Scientist: The target is the DNA-directed RNA polymerase sigma-70 factor from Cellvibrionaceae.

Target sequence: MDNTVVDSLIRAAQEGDATAFNDLLVAHYDRIYACAFRFCGEVATAEDITQQVCIKLADSLEQFRFDSAFTTWLYRVVVNCAIDWQRKHDKHRLNSSDCHLGEGHAEEPSLIGGESHGEAVVTLMQLLTLMDSMGSGFKETVLLVFGEGFTHFEAAQILEVKETTVSWRIHEVRKRVKAMGVLSV

Starting minibinder: MSEYERAGDEFLEDYEGSDFSEYARLIIKKAFDGELSESEQEEFEKYKDEFDEEFYNAVVDYYKELKQ

Structure prediction before any mutation:
């Protein structure tokens, strides 16, 4: 879909055209869902995040000012909804398992270095666990760059950080993943 | 080569980015010596516009742990 057609849909939707808004959502639904699914790994959760994105777009599309790419603005909405979900999920998980986890997260036997891996391949679950342990910003950065194929510059615009921050976060994740592949010399 | 240059290089390990290494060195020197030369301060301010505080804090935290 060329930019002129997308811009026309956006402008019509901003003026209250419900058909234009629906067409805009239909055109982007699959990429919104795919991004949400990569963030959480679960169908029902990805559907919930996607629904929240649709609601948020309906509430805030009028604020889009065409001073950035629409995809930049859209993915900012998607990422923020996914982060909000993660924050609630982490709070729920920590509360429900506090008596067994003590001070560590040692219930996961598949943690870094705990499993034999003669291959250099890190599992998706190990990567998600690692990124969750690294602090805010890392998971969404990796998923935008490697999952969605954004450049470091584009991901920086979505995340509202400096491009150097994206590059540094990617470097840190690569370093940690290399450390997990202990025999990769 | 100063202690600060070596520490900045160690923080970055395999990363190829002279700006990252230079800024890390300046961060450590400023945070733990408190003084930069006039030219170093100009470079520091230039990098400060290109980097977020997250990187600054990560470098400082690394060096604090190294010195323990």
């Amino acid at each position: 879909m060329d930019n002129t057609v997308v811009d026309s849909l956006i402008r019509a939707a901003q003026e209250g055209d419900a058909t234009a808004f629906n067409d805009l959502l239909v055109a982007h639904y699959d990429r919104i869902y795919a991004c949400a699914f990569r963030f959480c790994g679960e169908v029902a959760t990805a559907e919930d995040i996607t629904q929240q994105v649709c609601i948020k777009l309906a509430d805030s599309l009028e604020q889009f000012r065409f001073d950035s790419a629409f995809t930049t603005w859209l993915y900012r909405v998607v990422v923020n909804c996914a982060i909000d979900w993660q924050r609630k999920h982490d709070k729920h998980r920590l509360n429900s398992s506090d008596c067994h986890l003590g001070e560590g997260h040692a219930e996961e036997p598949s943690l870094i270095g705990g499993e034999s891996h003669g291959e250099a391949v890190v599992t998706l679950m190990q990567l998600l666990t690692l990124m969750d342990s690294m602090g805010s910003g890392f998971k969404e950065t990796v998923l935008l760059v490697f999952g969605e194929g954004f450049t470091h510059f584009e991901a920086a615009q979505i995340l509202e950080v400096k491009e150097t921050t994206v590059s540094w976060r990617i470097h840190e994740v690569r370093k940690r993943v290399k450390a997990m592949g202990v025999l990769s010399v | 080569m100063s202690e600060y240059e070596r520490a900045g290089d160690e923080f970055l390990e395999d990363y190829e980015g002279s700006d990252f290494s230079e800024y890390a060195r300046l961060i450590i020197k400023k945070a733990f010596d408190g003084e930069l030369s006039e030219s170093e301060q100009e470079e520091f301010e230039k990098y400060k516009d290109e980097f977020d505080e997250e990187f600054y804090n990560a470098v400082v935290d690394y060096y604090k742990e190294l010195k323990q």

Colleague: Every structure and outcome here reflects a computed view of the interface, not a laboratory measurement.

Scientist: The first trial puts F20T and F55Y into the binder. Does it bind less or more avidly than the start?

Colleague: Less avidly, by prediction. Helix 2 trades an aromatic ring for a small polar side chain, and a ring in helix 4 gains a hydroxyl. Neither design has a reliable placement on the target, so contacts can't explain the drop.

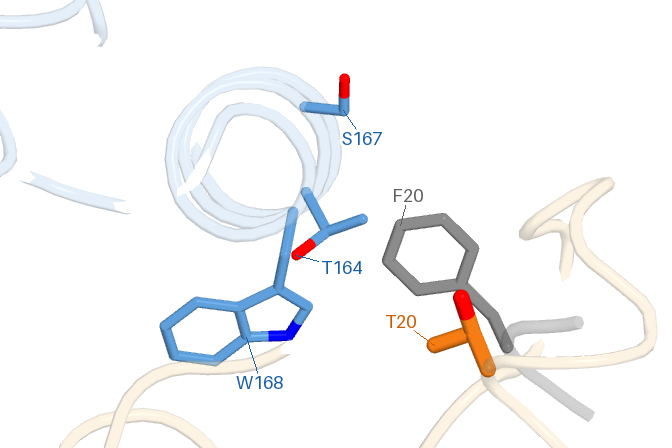
F20T near target T164, S167 and W168, with the old side chain gray, the new one orange and target residues blue. Dashes in these pictures mark polar contacts in a single prediction; the description keeps to bonds found in a majority of the models.

Scientist: Do F11Y, D14N, E50W and F55W improve affinity?

Colleague: No, predicted affinity drops below that of the start. The mutations enlarge aromatics in helices 1 and 4, neutralize a loop aspartate and replace an acid in helix 3 with tryptophan. How the binder sits remains uncertain.

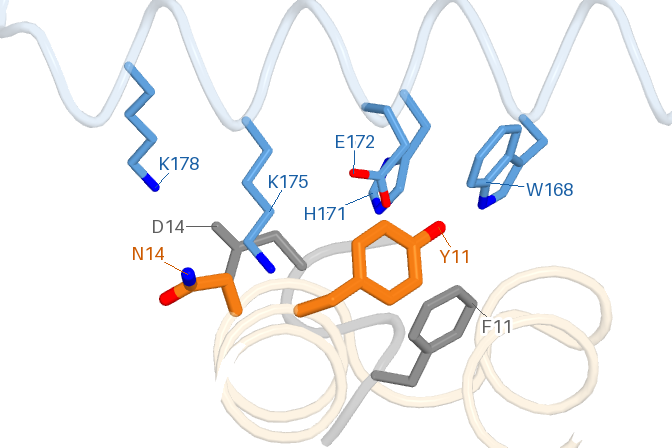
F11Y and D14N, with target W168, H171, E172 and K175.

Scientist: Is the binder worse after Q41K and A58G?

Colleague: Yes, it is predicted to bind worse. Helix 3 gains a positive charge and helix 4 a glycine. Glycine tends to loosen helices, but without a trustworthy complex that explanation is a guess.

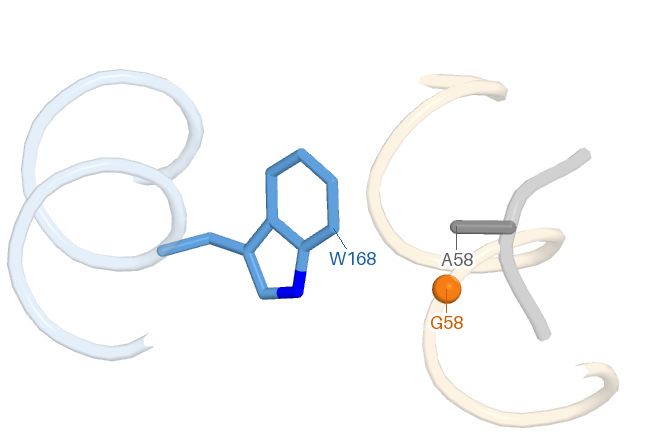
A58G, with target W168.

Scientist: Will F11W, Y15I, E50D and F51Q let it engage more strongly?

Colleague: No, less strongly, as modelled. Helix 1 gets a larger ring, the acid in helix 3 shortens, and loop positions 15 and 51 lose their aromatics. There are no dependable contacts to show which matters.

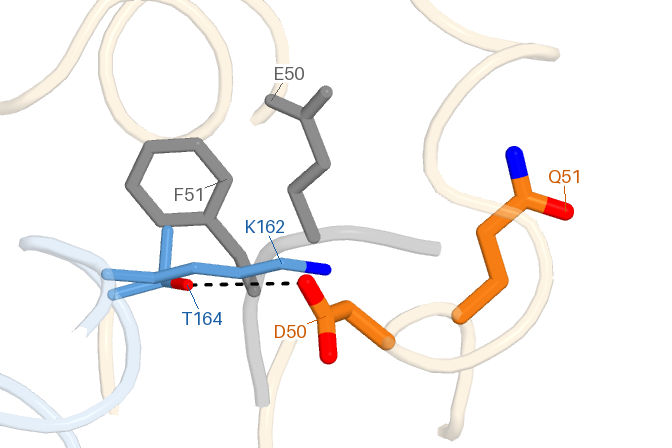
E50D and F51Q, with target K162 and T164.

Scientist: Is binding better after F20M and F51Q, or not?

Colleague: Not better; the prediction is worse. Flexible methionine replaces a ring in helix 2, and polar glutamine replaces one in a loop. The binding arrangement is again unresolved.

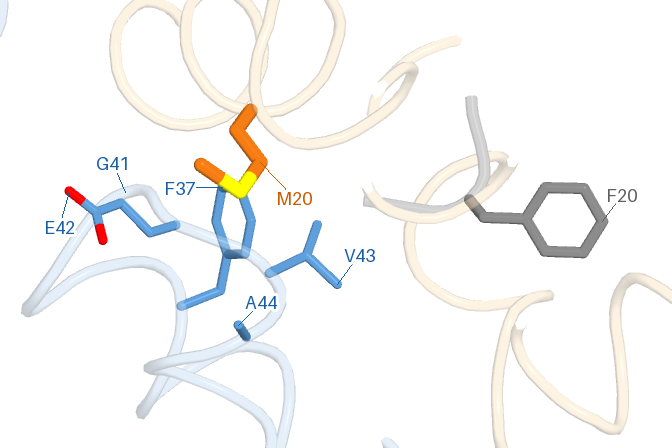
F20M, with target F37, E42 and V43.

Scientist: Are F51R, F55Y and A58W likely to reinforce the interaction?

Colleague: No, they are expected to undermine it. The loop gains a positive charge and helix 4 gains bulk, with no clear docking to interpret. The starting design remains the current lead.

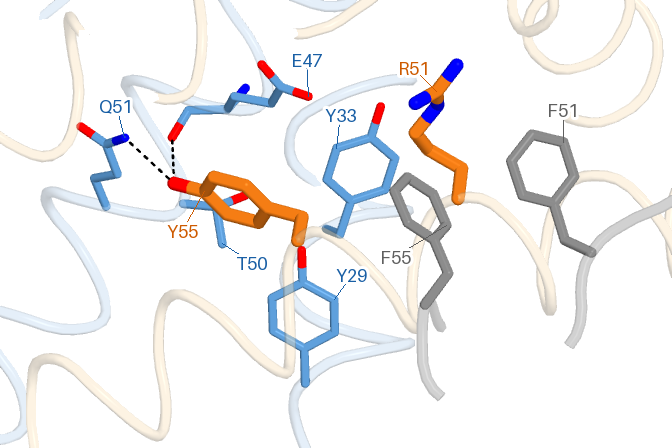
F55Y and F51R, with target Y29, Y33 and E47.

Scientist: With L12F, D14Q, F51L and E54L, is binding less or more avid?

Colleague: Less avid, in the prediction. Leucine and phenylalanine trade places between two loops, while a loop and helix 4 each lose an acid. This more hydrophobic binder still finds no convincing position on the target.

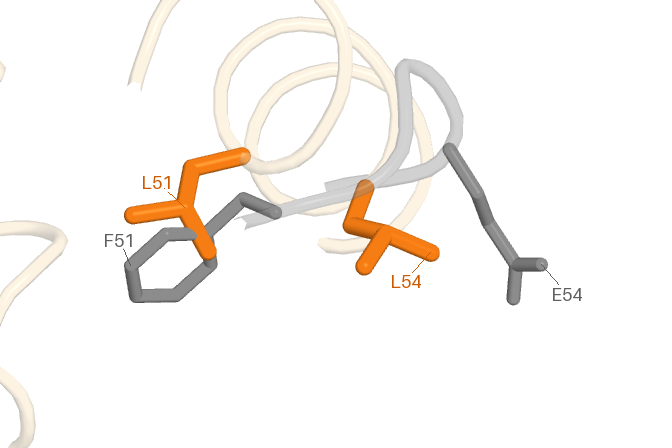
E54L and F51L in the binder.

Scientist: Does pairing Y15F with E50D improve affinity?

Colleague: Yes, predicted affinity improves, and a credible complex appears. The binder's loop residue F15 rests against target S167 and H171, while D50 in helix 3 hydrogen bonds through its backbone to target T164. Shedding the hydroxyl may let the ring settle without burying a polar group. Neither mutation is tested alone, though, and E50D also appears in a losing combination. Both carry forward in the current lead.

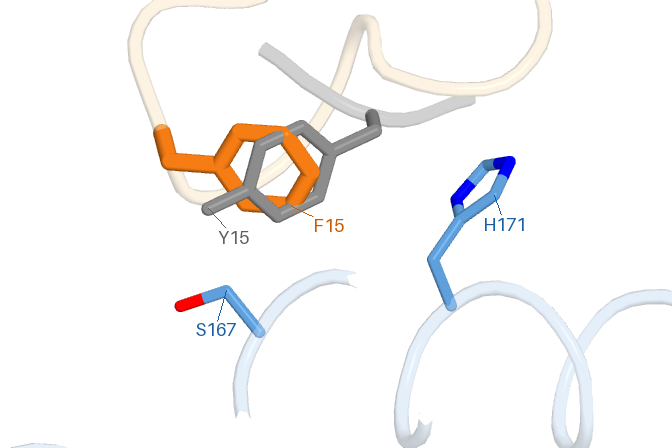
Y15F, with target S167 and H171.

Scientist: After F11S, D14Y, F15H and F55I, is the binder worse than the current lead?

Colleague: Yes, it is predicted to bind far worse, and its placement becomes unreliable. In the current lead, binder F11 lies against target W168 and H171, F15 against S167 and H171, and F55 against W168. Binder D14 has no lasting contact. Replacing those phenylalanines with smaller or more polar groups probably dismantles the packing around the target's rings.

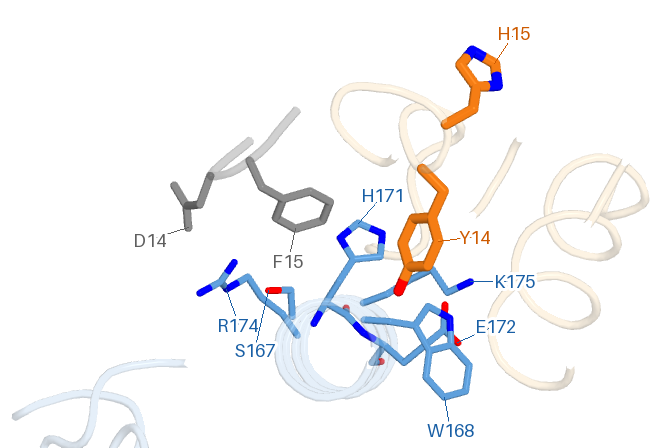
F15H and D14Y, with target S167, W168, H171 and K175.

Scientist: Will E54D and F55L make it engage more strongly?

Colleague: No, far less strongly, by prediction. Before the mutations, both helix 4 residues press on target W168, and binder E54 forms a salt bridge with target R169. Afterward there is no settled complex. Aspartate keeps the charge but may lack the reach, and leucine is hydrophobic but offers no flat aromatic face.

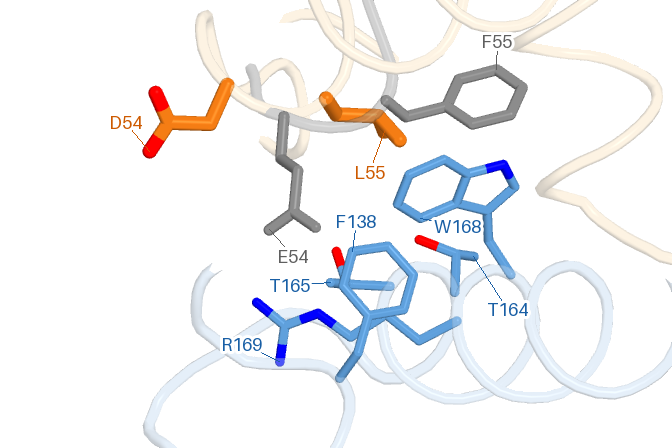
E54D and F55L, with target F138, W168 and R169.

Scientist: Is binding better after F20H and Y62F?

Colleague: No, computed binding is worse. Binder F20 nestles against target T164, S167 and W168, whereas Y62 in helix 4 has no consistent partner. The variant can't be placed reliably. Disturbed packing at position 20 is one possibility, but the pair doesn't separate the causes.

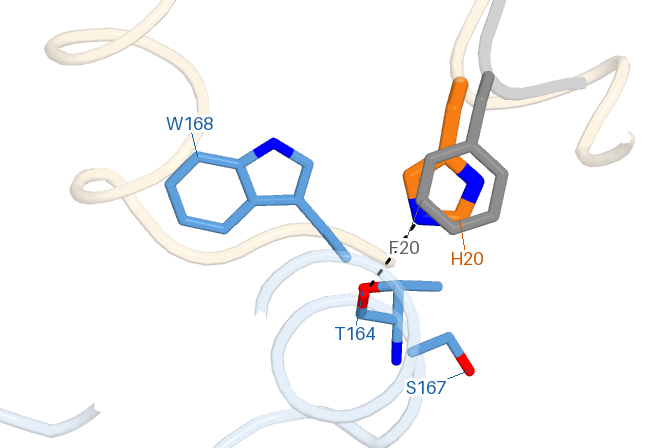
F20H, with target T164, S167 and W168.

Scientist: Are D50T and E54Q likely to reinforce the interaction?

Colleague: No, they are predicted to undermine it severely, leaving no clear binding mode. Binder D50 meets target T164 through its backbone, which threonine could do in principle. Glutamine at 54 keeps glutamate's length but can't form the salt bridge to target R169. That lost charge is a plausible cause, though D50T may also contribute.

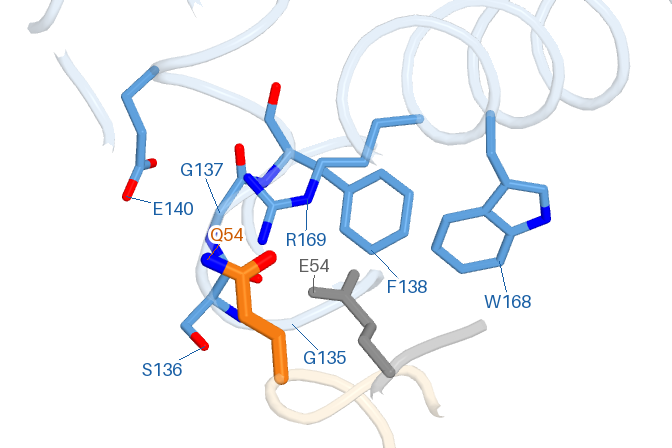
E54Q, with target F138, W168 and R169.

Scientist: Does a variant with E10M, F15W, F51E and D52E bind less or more avidly?

Colleague: Far less avidly, as modelled, with its position in doubt. Binder E10 in helix 1 has no stable contact to lose, but the loop residues do. F15 leans on target S167 and H171, and F51 on target T164. Binder D52 sits against target K162 and hydrogen bonds to that residue's backbone and to T165. A bulkier ring, a charge in place of a hydrophobe, or a longer acid could each spoil that fit.

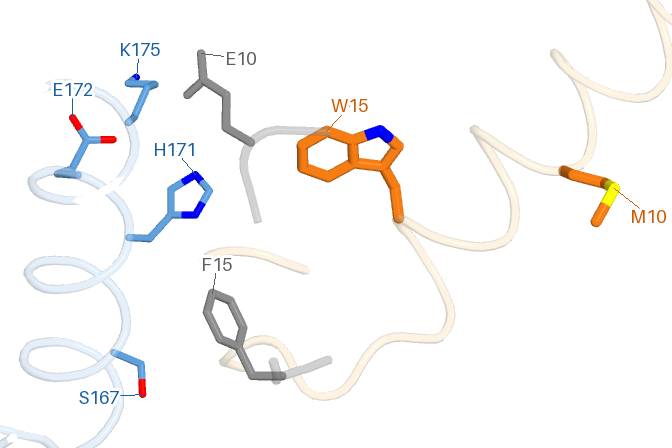
F15W and E10M, with target S167, H171, E172 and K175.

Scientist: Do D14G, F20H and R25K improve affinity?

Colleague: Yes, computed affinity improves, and all three join the current lead. Binder H20 keeps phenylalanine's packing against target T164 and W168, gives up S167, and adds a hydrogen bond to the T164 backbone. Binder G14 just grazes target H171, where aspartate has no steady contact, and neighboring E13 gains a hydrogen bond from its backbone to H171. Position 25 in helix 2 has no regular partner before or after.

Scientist: How does that square with the other F20H trial?

Colleague: The accompanying mutations differ, so histidine can't take sole credit. Its ring can both pack and hydrogen bond, which seems to suit this spot, but glycine may also help by letting the loop bend toward target H171.

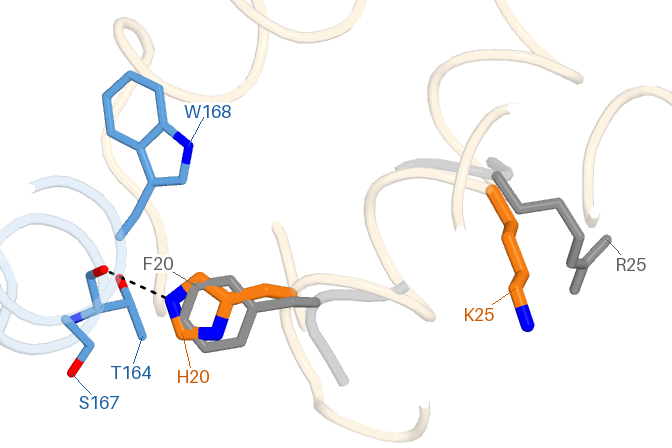
F20H and R25K, with target T164, S167 and W168.

Scientist: Is the binder worse after G8A, F32M, E53D and Y62F?

Colleague: No, it is predicted to bind better, and it becomes the current lead. These positions, in helices 1, 2 and 4, make no persistent target contact before or after, so contacts don't explain the gain. Alanine might steady helix 1, but that is an inference. Y62F, like F20H, now appears in both a loss and a gain.

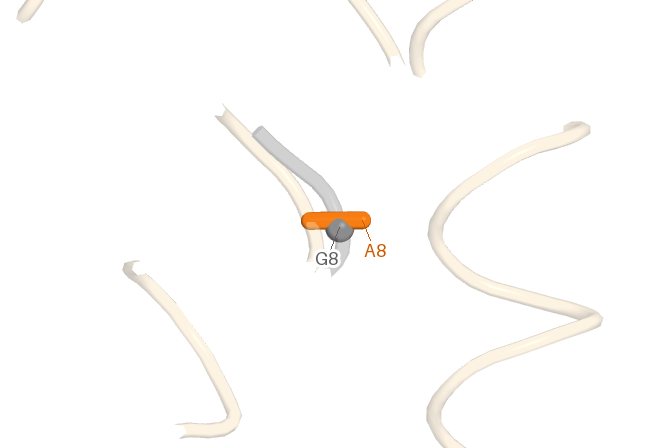
G8A in the binder.

Scientist: Will F51K and D52N let it engage more strongly?

Colleague: No, modelled binding is far weaker, and the docking is no longer dependable. Lysine puts a charge where binder F51 covers target T164. Asparagine resembles D52 in size but swaps an acceptor oxygen for a donor group, which may upset the hydrogen bonds to target T165 and the K162 backbone. Either mutation could be responsible.

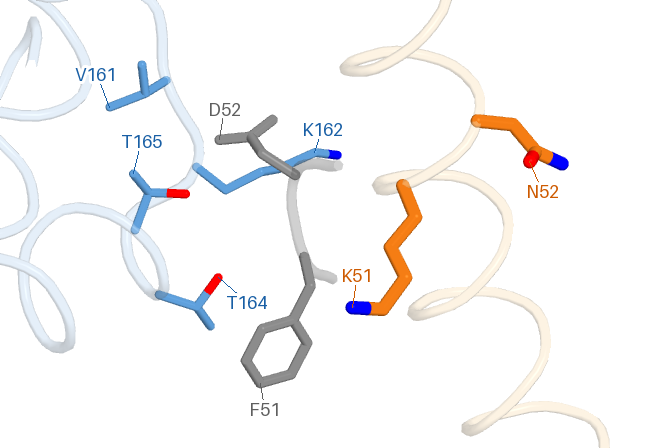
D52N and F51K, with target V161, K162, T164 and T165.

Scientist: Are H20T, F51D and A58I likely to reinforce the interaction?

Colleague: No, they are expected to weaken it greatly, and no reliable complex remains. The binder loses the H20 ring that meets target T164 and W168, along with the F51 ring on T164. Binder A58 already touches target W168, so branched isoleucine may crowd it. The separate effects are unknown.

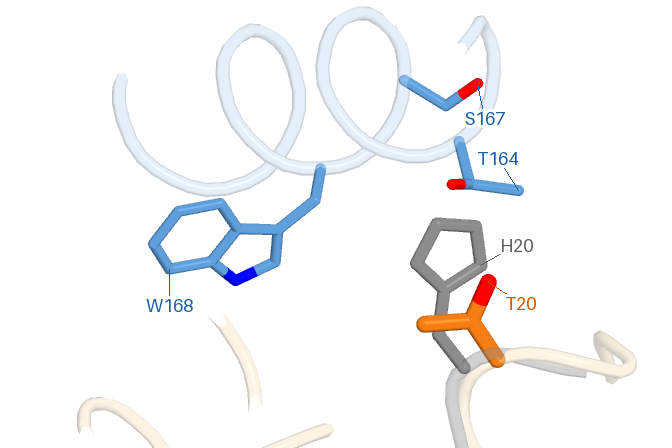
H20T, with target T164, S167 and W168.

Scientist: Which design is best overall?

Colleague: The one combining Y15F and E50D, then D14G, F20H and R25K, then G8A, F32M, E53D and Y62F. It is predicted to bind far better than the start, with a confidently modelled interface.

Final sequence: MSEYERAADEFLEGFEGSDHSEYAKLIIKKAMDGELSESEQEEFEKYKDDFDDEFYNAVVDFYKELKQ

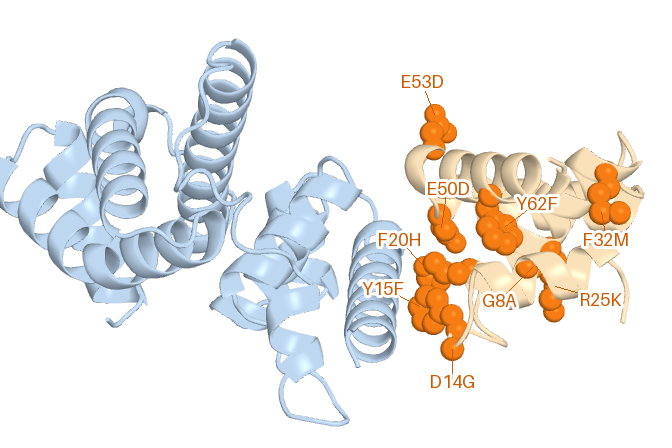
The whole final complex, with the target pale blue, the binder pale orange and side chains that differ from the start as orange spheres.

Scientist: What does this target want from a binder?

Colleague: The predictions favor surrounding target W168 with binder F11, H20, E54, F55 and A58. That suggests rings at 11, 20 and 55, a small side chain at 58, and an acid at 54 long enough to pair with target R169. In the binder's loops, they favor phenylalanine at 15 against target S167 and H171, phenylalanine at 51 against T164, and aspartate at 52 for hydrogen bonds to K162 and T165.

Backbone shape probably matters too, since the main chain of binder F11, E13, D49 and D50 hydrogen bonds to target K175, H171, K162 and T164, respectively.

The predictions disfavor combinations that strip away the interface rings, put a charge at 51, enlarge 15 or 58, or alter the length or charge of the acids at 52 and 54. Every trial changes several residues, so each preference at a single position remains an inference.